# Nanobody side chains at the surface of a bacterial methyltransferase domain

A binder for this site had to accommodate charged, polar and hydrophobic groups together: an aspartate, exposed backbone and aliphatic strand residues lay side by side. The target was an S-adenosylmethionine-dependent methyltransferase domain-containing protein from a Deltaproteobacteria bacterium. All structures and binding effects described here were computed, not measured.

Target sequence: MRRVDGDSGLDHLAGPAIPDTLVVEEAGLRFLVRPAVGQKTGLFIDQREHRMRVGRCASGTEVINLFAYTGGFSVHAAAAGASRVTTVDIAPDAVADAKENFRLNGIPVDRHVFAVADAFAWKPHHPAGLVVCDPPNLSTGRKSDQRARSAYRDLATEAGRMTAEDGILATASCTARLSMERWTESVAEGLRKCGRWSWLWRAGEPPDHPVAQAHPEGRYLKFALAARLPS

Starting nanobody (VHH): QVQLVETGGGSVQAGDSLTLSCAASERISNFRKIGWYRQVPGKEREPVAALYVGIDIPNYADSVEGRFTISRDNAKNTMYLRMSSLKPEDTAVYYCAARPPRGSSRSQYYWGQGTQVTVSS

In silico complex, binder last:
Amino acid sequence: MRRVDGDSGLDHLAGPAIPDTLVVEEAGLRFLVRPAVGQKTGLFIDQREHRMRVGRCASGTEVINLFAYTGGFSVHAAAAGASRVTTVDIAPDAVADAKENFRLNGIPVDRHVFAVADAFAWKPHHPAGLVVCDPPNLSTGRKSDQRARSAYRDLATEAGRMTAEDGILATASCTARLSMERWTESVAEGLRKCGRWSWLWRAGEPPDHPVAQAHPEGRYLKFALAARLPS
Amino acid sequence: QVQLVETGGGSVQAGDSLTLSCAASERISNFRKIGWYRQVPGKEREPVAALYVGIDIPNYADSVEGRFTISRDNAKNTMYLRMSSLKPEDTAVYYCAARPPRGSSRSQYYWGQGTQVTVSS
């Protein structure tokens, strides 16, 4: 992602005053970022390649983005030619920023859906050709290995039900509690409850991220693409 | 209406290689998924190889993995199935198929007319 606003030129040698909001660029797309809010800027560090990969899956199909936050995956999908993107997040301010991110890229907001809703309870009217499921960390406590596995399994089942035959589920996790192997086993268990699936892509940690080396939080990121096979 | 036309079928000996071609009447990039299916008389059509166009990742039926390769040439609007180490069990009519990108409904595949592949022992 790359900065493009006028205040961005103040990354001078002595460290400029940080504005409340910035507009940054990623793959030719523009995004609103709020530096003082912290975690919400993780967009730069650990998901860029995944957002681009998801975009390549979106042309001509409907897309659902669960736990969408400010719509990073949604903007990539819409810009790549998705017929409709549904952006779901529980935070009203995040959904408002997602709409603004569409506007920053010249994407008509009225052709897409924005829902302030709890993604754990939200249901679409029909399945989509691409579903993105990037939940918050579902891990807590010692006994939560089993609870974390059950949570990712159950969420995978629900996201899988939202995915049309021949569609793709993009699913992620930031948990340190489960290995890539155990997380993918839990997701696969959940997916078997709603159909037949094939893995297309799985990645634990991006191998070439200098920022990830300086900020080890990114080393826990897990990402996978699964295709729903016809019955 | 999308037209798909297979060529390259024929008779070969076990162990030989054969490459099937499928010319599409429109750009391969217009599809979500392209693939090859085969059918033995009296049995249902079964998937052989598939490719999700946007991410360019193939998958294969277990019976052909390591022996068959799906590919495409966007400039020629053509997809291919390179079949090596052919076995008599690979004898079938082979169909190319393409799926439009509509993922929220029961979208239908477009199919070629089929090309016969016969593998003699």
């Amino acid at each position: 992602m790359r900065r493009v606003d006028g205040d961005s030129g103040l990354d001078h040698l002595a460290g400029p005053a940080i504005p409340d909001t910035l507009v940054v660029e990623e793959a030719g797309l523009r995004f609103l970022v709020r530096p003082a809010v912290g975690q919400k800027t993780g967009l730069f560090i650990d998901q860029r390649e995944h957002r681009m990969r998801v975009g390549r899956c979106a042309s001509g199909t409907e897309v659902i983005n669960l736990f969408a936050y400010t719509g990073g995956f949604s903007v990539h999908a819409a810009a790549a030619g998705a017929s409709r993107v549904t952006t779901v997040d529980i935070a009203p301010d995040a959904v408002a920023d997602a709409k603004e991110n569409f506007r920053l890229n010249g994407i008509p907001v009225d052709r897409h859906v924005f829902a302030v809703a709890d993604a754990f309870a939200w249901k679409p009217h029909h399945p989509a050709g691409l579903v993105v499921c990037d939940p918050p960390n579902l891990s807590t406590g010692r006994k939560s290995d089993q609870r974390a596995r059950s949570a990712y399994r159950d969420l995978a089942t629900e996201a899988g039900r939202m995915t049309a035959e021949d569609g793709i589920l993009a699913t992620a996790s930031c948990t340190a509690r489960l290995s890539m192997e155990r997380w993918t086993e839990s997701v696969a268990e959940g997916l078997r409850k709603c159909g037949r699936w094939s893995w297309l892509w799985r990645a634990g940690e991006p191998p070439d991220h200098p920022v990830a080396q300086a900020h080890p939080e990114g080393r826990y990121l897990k990402f996978a693409l699964a295709a729903r096979l016809p019955s | 209406q999308v037209q798909l036309v297979e060529t390259g079928g024929g008779s070969v000996q076990a162990g030989d290689s054969l490459t099937l071609s499928c010319a599409a009447s429109e750009r391969i990039s217009n599809f979500r998924k392209i693939g090859w299916y085969r059918q033995v008389p009296g049995k249902e059509r079964e998937p052989v190889a598939a490719l999700y166009v946007g991410i360019d990742i193939p998958n294969y039926a277990d019976s052909v993995e390591g022996r068959f390769t799906i590919s495409r040439d966007n400039a020629k609007n053509t997809m291919y199935l390179r079949m090596s180490s052919l076995k008599p069990e690979d004898t079938a009519v082979y169909y190319c198929a393409a799926r439009p990108p509509r993922g929220s409904s029961r979208s239908q595949y477009y199919w070629g007319q089929g090309t016969q592949v016969t593998v003699s022992s």

Numbering is sequential along each chain. Each mutant was made from, and compared with, the best design up to that point, termed the parent sequence. Changed residues always belong to the binder.

## CDR2 and the target strands

The first mutant combined N59->I in CDR2 with S107->G in CDR3. N59 had only grazed target S198, and S107 had no stable contact. Grafting on both changes improved the predicted grip, and they were carried forward. I59 packed against target L200, whereas G107 made no lasting contact and binder R99 lost its hydrogen bond to the target E165 backbone. Hydrophobic pairing with L200 was a plausible cause, although neither change was tested alone.

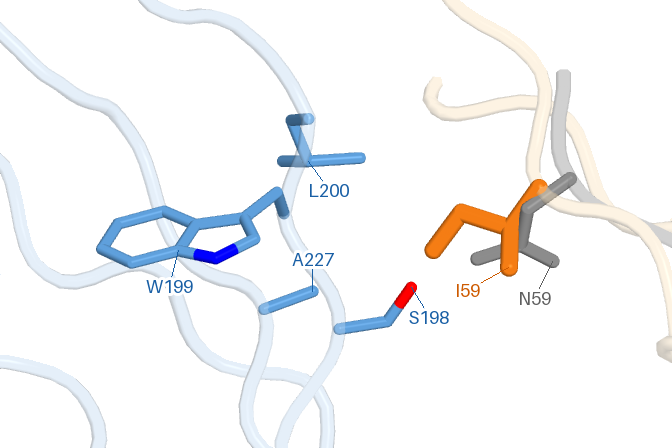
N59->I near target S198, L200 and A227, with the old side chain gray, the new one orange and target residues blue. Each close-up shows one of several predicted models, with close polar atoms joined by dashes; the discussion ignores those that don't recur across predictions.

## CDR1, CDR3 and the target loops

R32->N in CDR1 was paired with G103->L in CDR3. R32 had hydrogen-bonded to the backbone of target C57 and G129 and packed on I168; G103 had no steady partner. The pair left predicted binding about the same and was not kept. L103 packed on target G129 and A164, but N32 merely brushed D166 and binder I55 lost target R56, so gains and losses may have cancelled.

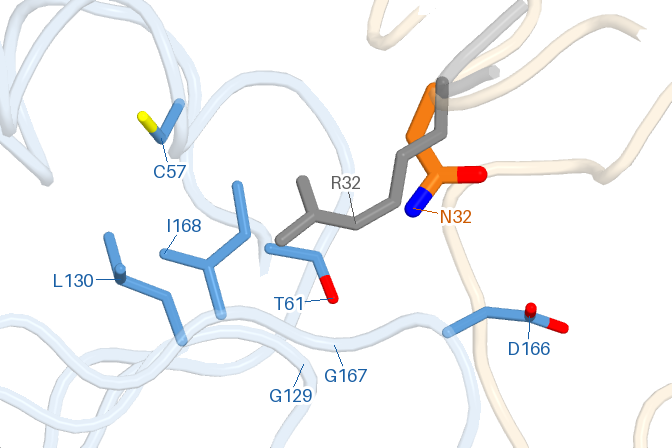
R32->N near target C57, G129, D166 and I168.

S104->L replaced a CDR3 serine that had no stable contact in the parent sequence. The computed outcome was a wash, and serine stayed. L104 reached target A128 and A164, and binder K33 gained packing on D166, but these contacts brought no evident benefit.

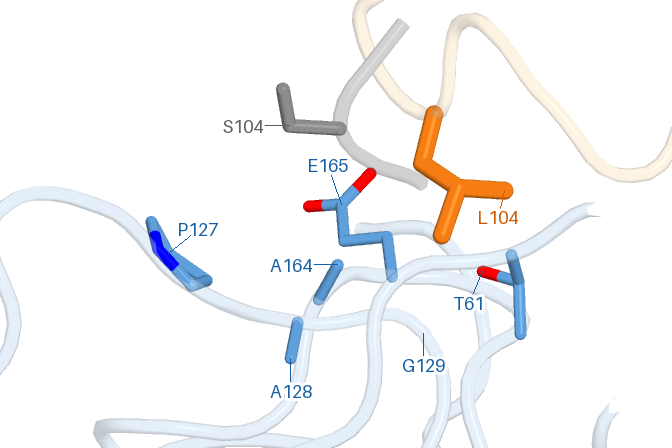
S104->L near target P127, A128 and A164.

G103->L was next made alone, again replacing the unengaged glycine. The binder was expected to bind more tightly, and this mutant became the parent sequence. L103 packed on target G129, and binder K33 on D166. Leucine probably covered surface that glycine could not reach, which suggested that R32->N had earlier offset its benefit.

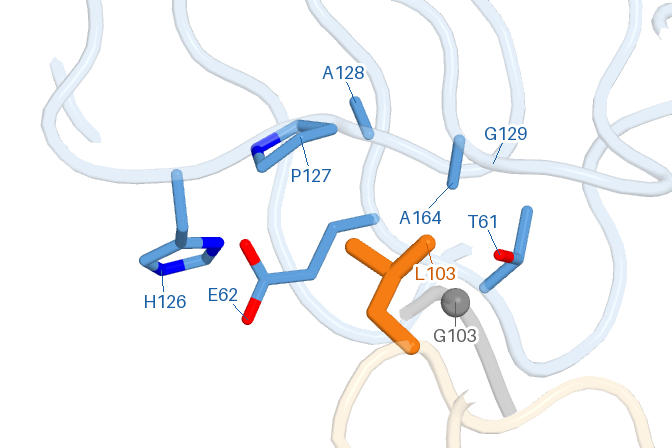
G103->L near target A128, G129 and A164.

## CDR2 and CDR3 around the target aspartate

Y52->R and I55->P were introduced together in CDR2. Y52 had hydrogen-bonded to the target D166 backbone and packed on D166, I168, L200 and A227; I55 had lain against R56 and C57. Predicted binding was far weaker than for the parent sequence, and both changes were dropped. No reliable complex was obtained. A charge on the hydrophobic patch or a proline-distorted loop could have been responsible.

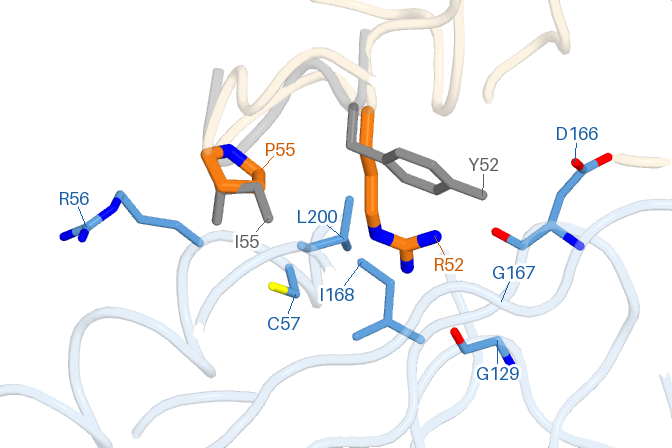
Y52->R and I55->P, overlaid on the earlier design's pose, near target R56, C57, D166, I168 and L200.

S104->T added a methyl group to the unengaged CDR3 serine. It left the modelled grip essentially unchanged and was not adopted. Threonine found no steady partner either; together with the leucine result, this suggested a tolerant position.

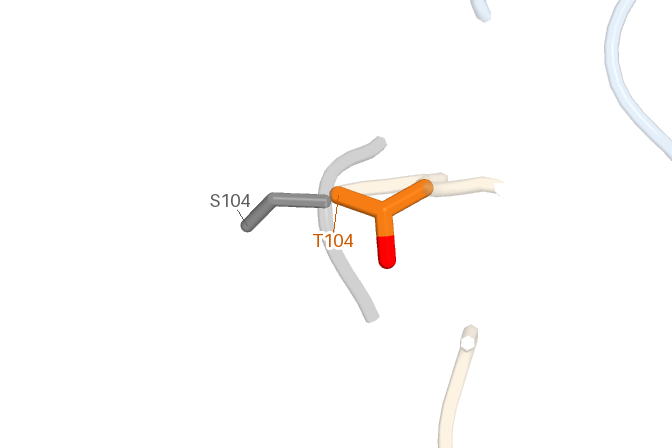
S104->T, with no target residue close enough to be drawn.

Y52->M with G54->W altered the tyrosine spanning target D166, I168, L200 and A227, and a glycine that skimmed R56. Predicted binding worsened greatly, and the mutant was discarded. Its placement on the target was uncertain. Methionine lacked the ring and hydroxyl, and tryptophan may have crowded the loop, but their effects could not be separated.

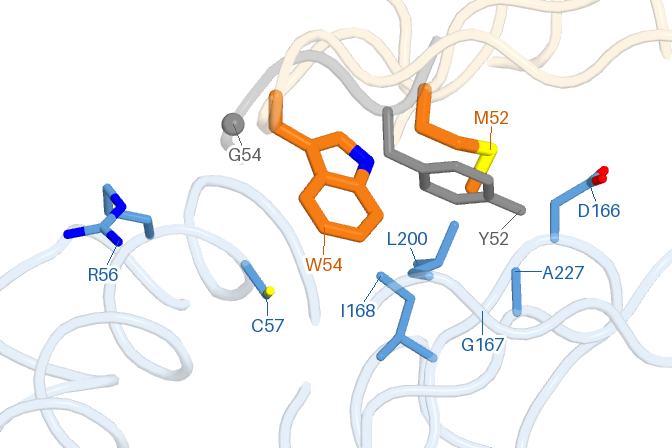
Y52->M and G54->W near target R56, D166, I168 and L200.

## The CDR1 and CDR3 arginines

R32->T and R99->G replaced the arginine bonded to the target C57 and G129 backbone and the CDR3 arginine that formed a salt bridge with D166. The computed outcome was a large loss, so the parent sequence stood. No dependable binding geometry emerged, plausibly because both short residues gave up the reach and charge of arginine.

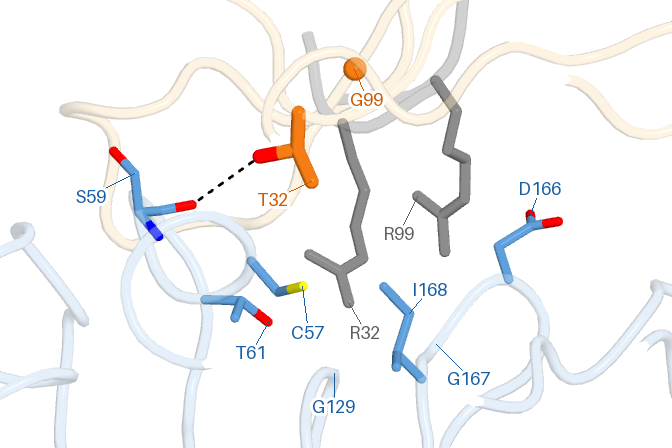
R32->T and R99->G near target C57, G129, D166 and I168.

R32->Y and R99->Y substituted aromatic rings for the same backbone hydrogen-bond donor and salt-bridge partner. This mutant was expected to bind less tightly and was set aside. Y32 preserved the hydrogen bonds and packed on target C57, T61 and I168. Y99 still touched D166 but could not pair with its charge, and binder K33 lost its packing there. The missing salt bridge was the likelier cause.

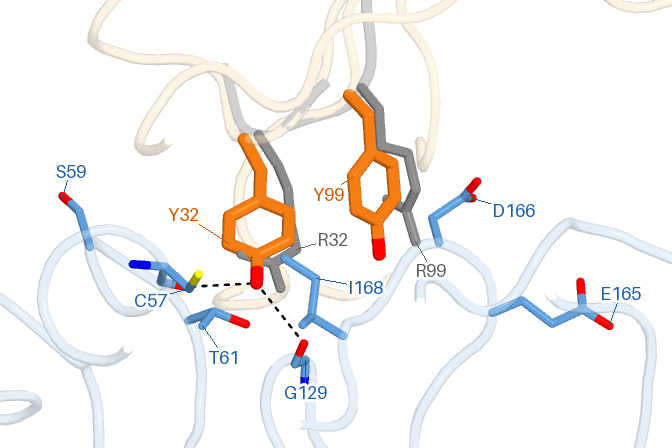
R32->Y and R99->Y near target C57, T61, G129 and D166.

## Contacts flanking the central patch

P101->R replaced a CDR3 proline that rested on target G60 and made a backbone hydrogen bond to T61. Modelled binding was weaker, and proline was retained. R101 hydrogen-bonded to target S59 and packed on S59 and G60, but the T61 bond disappeared. Proline's rigidity may have held the backbone in position for that bond.

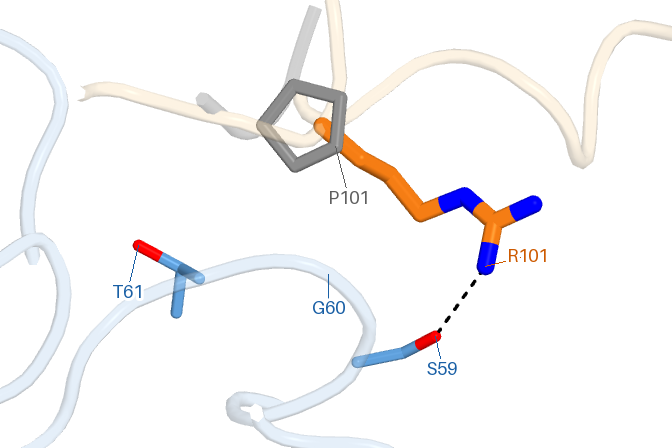
P101->R near target S59, G60 and T61.

I57->V accompanied R99->N. I57, in CDR2, had packed on target L200 and W201, and R99 had bridged to D166. The changes greatly loosened the predicted grip and were not kept. V57 reached only L200, and N99 offered D166 a neutral hydrogen bond. Binder I55 exchanged target R56 for L200, while K33 and L103 lost their packing on D166 and G129, respectively. Both lost charge pairing and reduced hydrophobic coverage could have contributed.

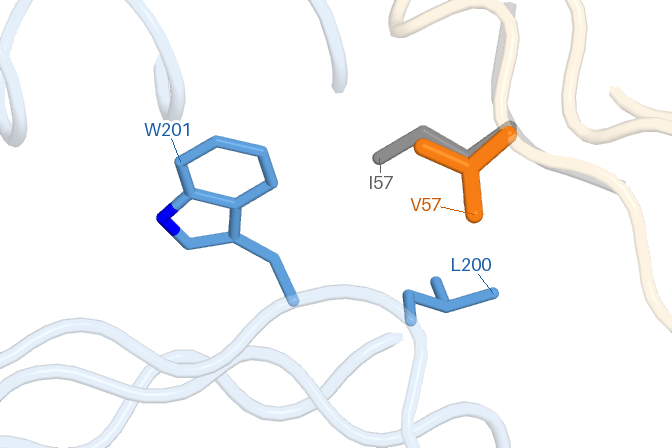
I57->V near target L200 and W201.

I59->Y enlarged a residue that packed on target S198 and L200. The change worsened predicted binding and was dropped. Y59 touched S198 and L229 but no longer L200, suggesting that the ring fitted there less well than a compact aliphatic group.

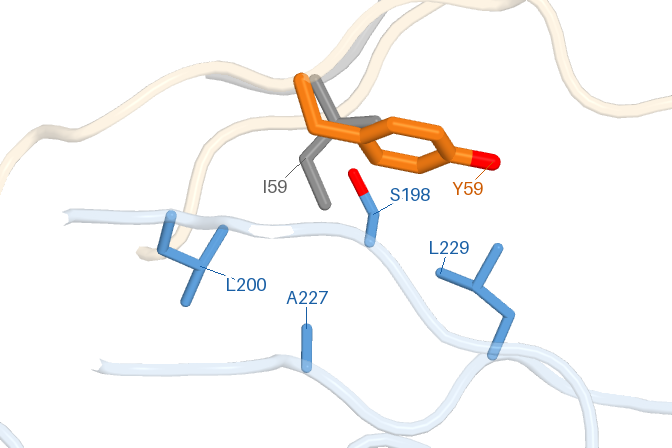
I59->Y near target S198, L200 and L229.

## CDR1 and CDR2 side chains

R32->F was combined with I59->L. R32 had bonded to the target C57 and G129 backbone and touched I168; I59 had covered S198 and L200. The computed outcome was a gain, and both changes entered the parent sequence. F32 gave up the hydrogen bonds but packed on target T61 and I168, and binder P101 gained packing on T61. L59 kept the same partners. Aromatic packing may have compensated for the lost bonds, although neither change was isolated.

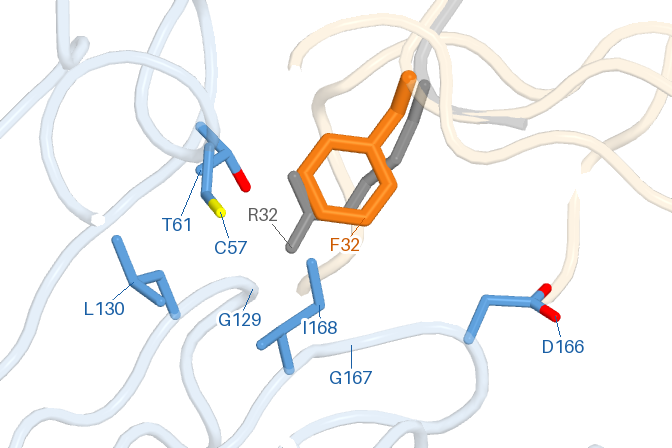
R32->F near target C57, T61, G129 and I168.

F32->Q and G54->F replaced the ring on target T61 and I168 and the glycine beside R56. The binder was expected to bind much less tightly, and the parent sequence was kept. Q32 only grazed target G129 and D166. F54 packed on R56 and S59, and binder R102 reached target A164, but binder P101 lost its bond and packing with T61, and Y52 its packing on D166. Bulk at position 54 may have displaced the binder, compounding the loss of F32.

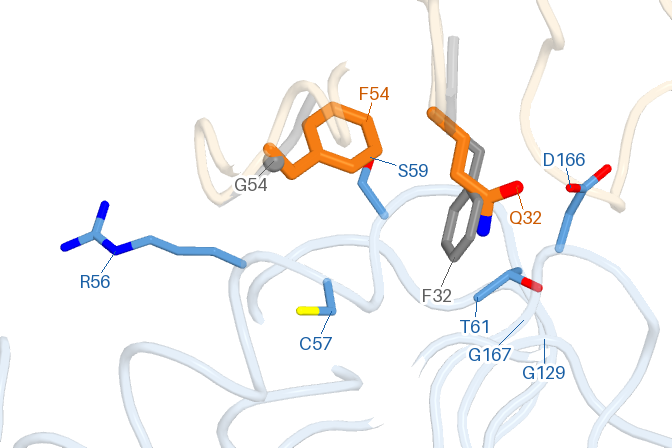
F32->Q and G54->F near target R56, S59, T61 and D166.

F32->L with G54->Y altered the same ring, against target T61 and I168, and the same glycine near R56. Modelled binding was far weaker, and neither change was retained. L32 scarcely reached target D166, Y54 packed on S59, and binder P101 lost its packing on T61. Leucine apparently did not replace the ring, though the bulky residue at 54 again confounded the comparison.

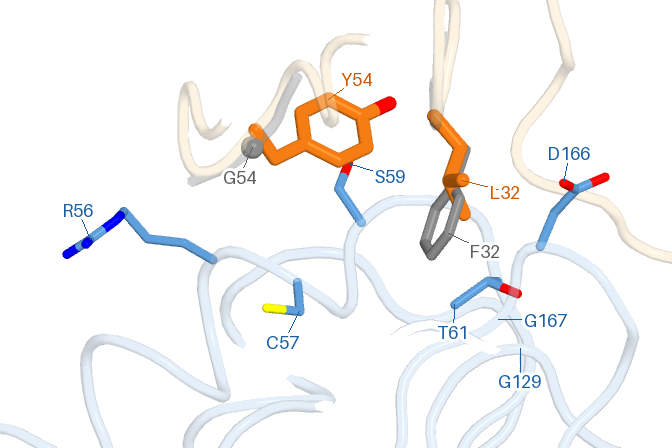
F32->L and G54->Y near target R56, S59, T61 and D166.

## What the target favored

The best design overall carried R32->F, N59->L, G103->L and S107->G. It was predicted to bind far better than the starting nanobody, with a confidently modelled interface.

Final sequence: QVQLVETGGGSVQAGDSLTLSCAASERISNFFKIGWYRQVPGKEREPVAALYVGIDIPLYADSVEGRFTISRDNAKNTMYLRMSSLKPEDTAVYYCAARPPRLSSRGQYYWGQGTQVTVSS

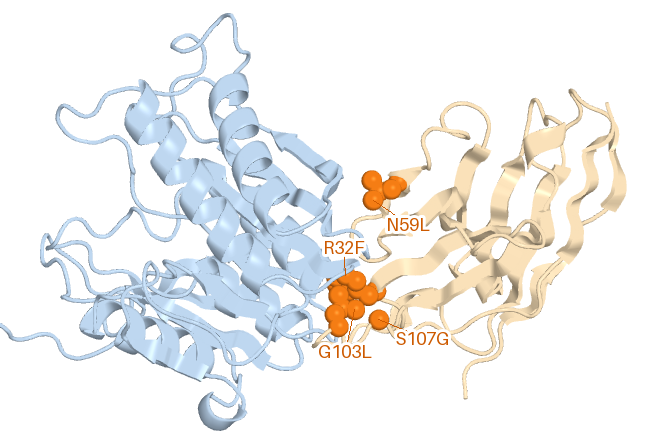
The final complex, with the target pale blue, the binder pale orange and side chains differing from the start as orange spheres.

The predictions favored surrounding target D166 with binder K33 and R99 as salt-bridge partners and Y52 and Y109 as hydrogen-bond donors. Y52 also covered the hydrophobic patch of target I168, L200 and A227. Around this center, they favored aliphatic binder residues: I55 on target R56 and C57, I57 on L200 and W201, leucine or isoleucine at 59 on L200, and L103 on G129. Binder F32 and P101 suited the region around target T61, whereas position 104 appeared tolerant.

The predictions disfavored arginine at binder position 101 and tyrosine at 59. Every mutant that replaced Y52 or R99, or put an aromatic residue at 54, also fared worse, and shorter nonaromatic residues at 32 lost contact with target I168 wherever a pose was resolved. These last cautions rested entirely on paired changes.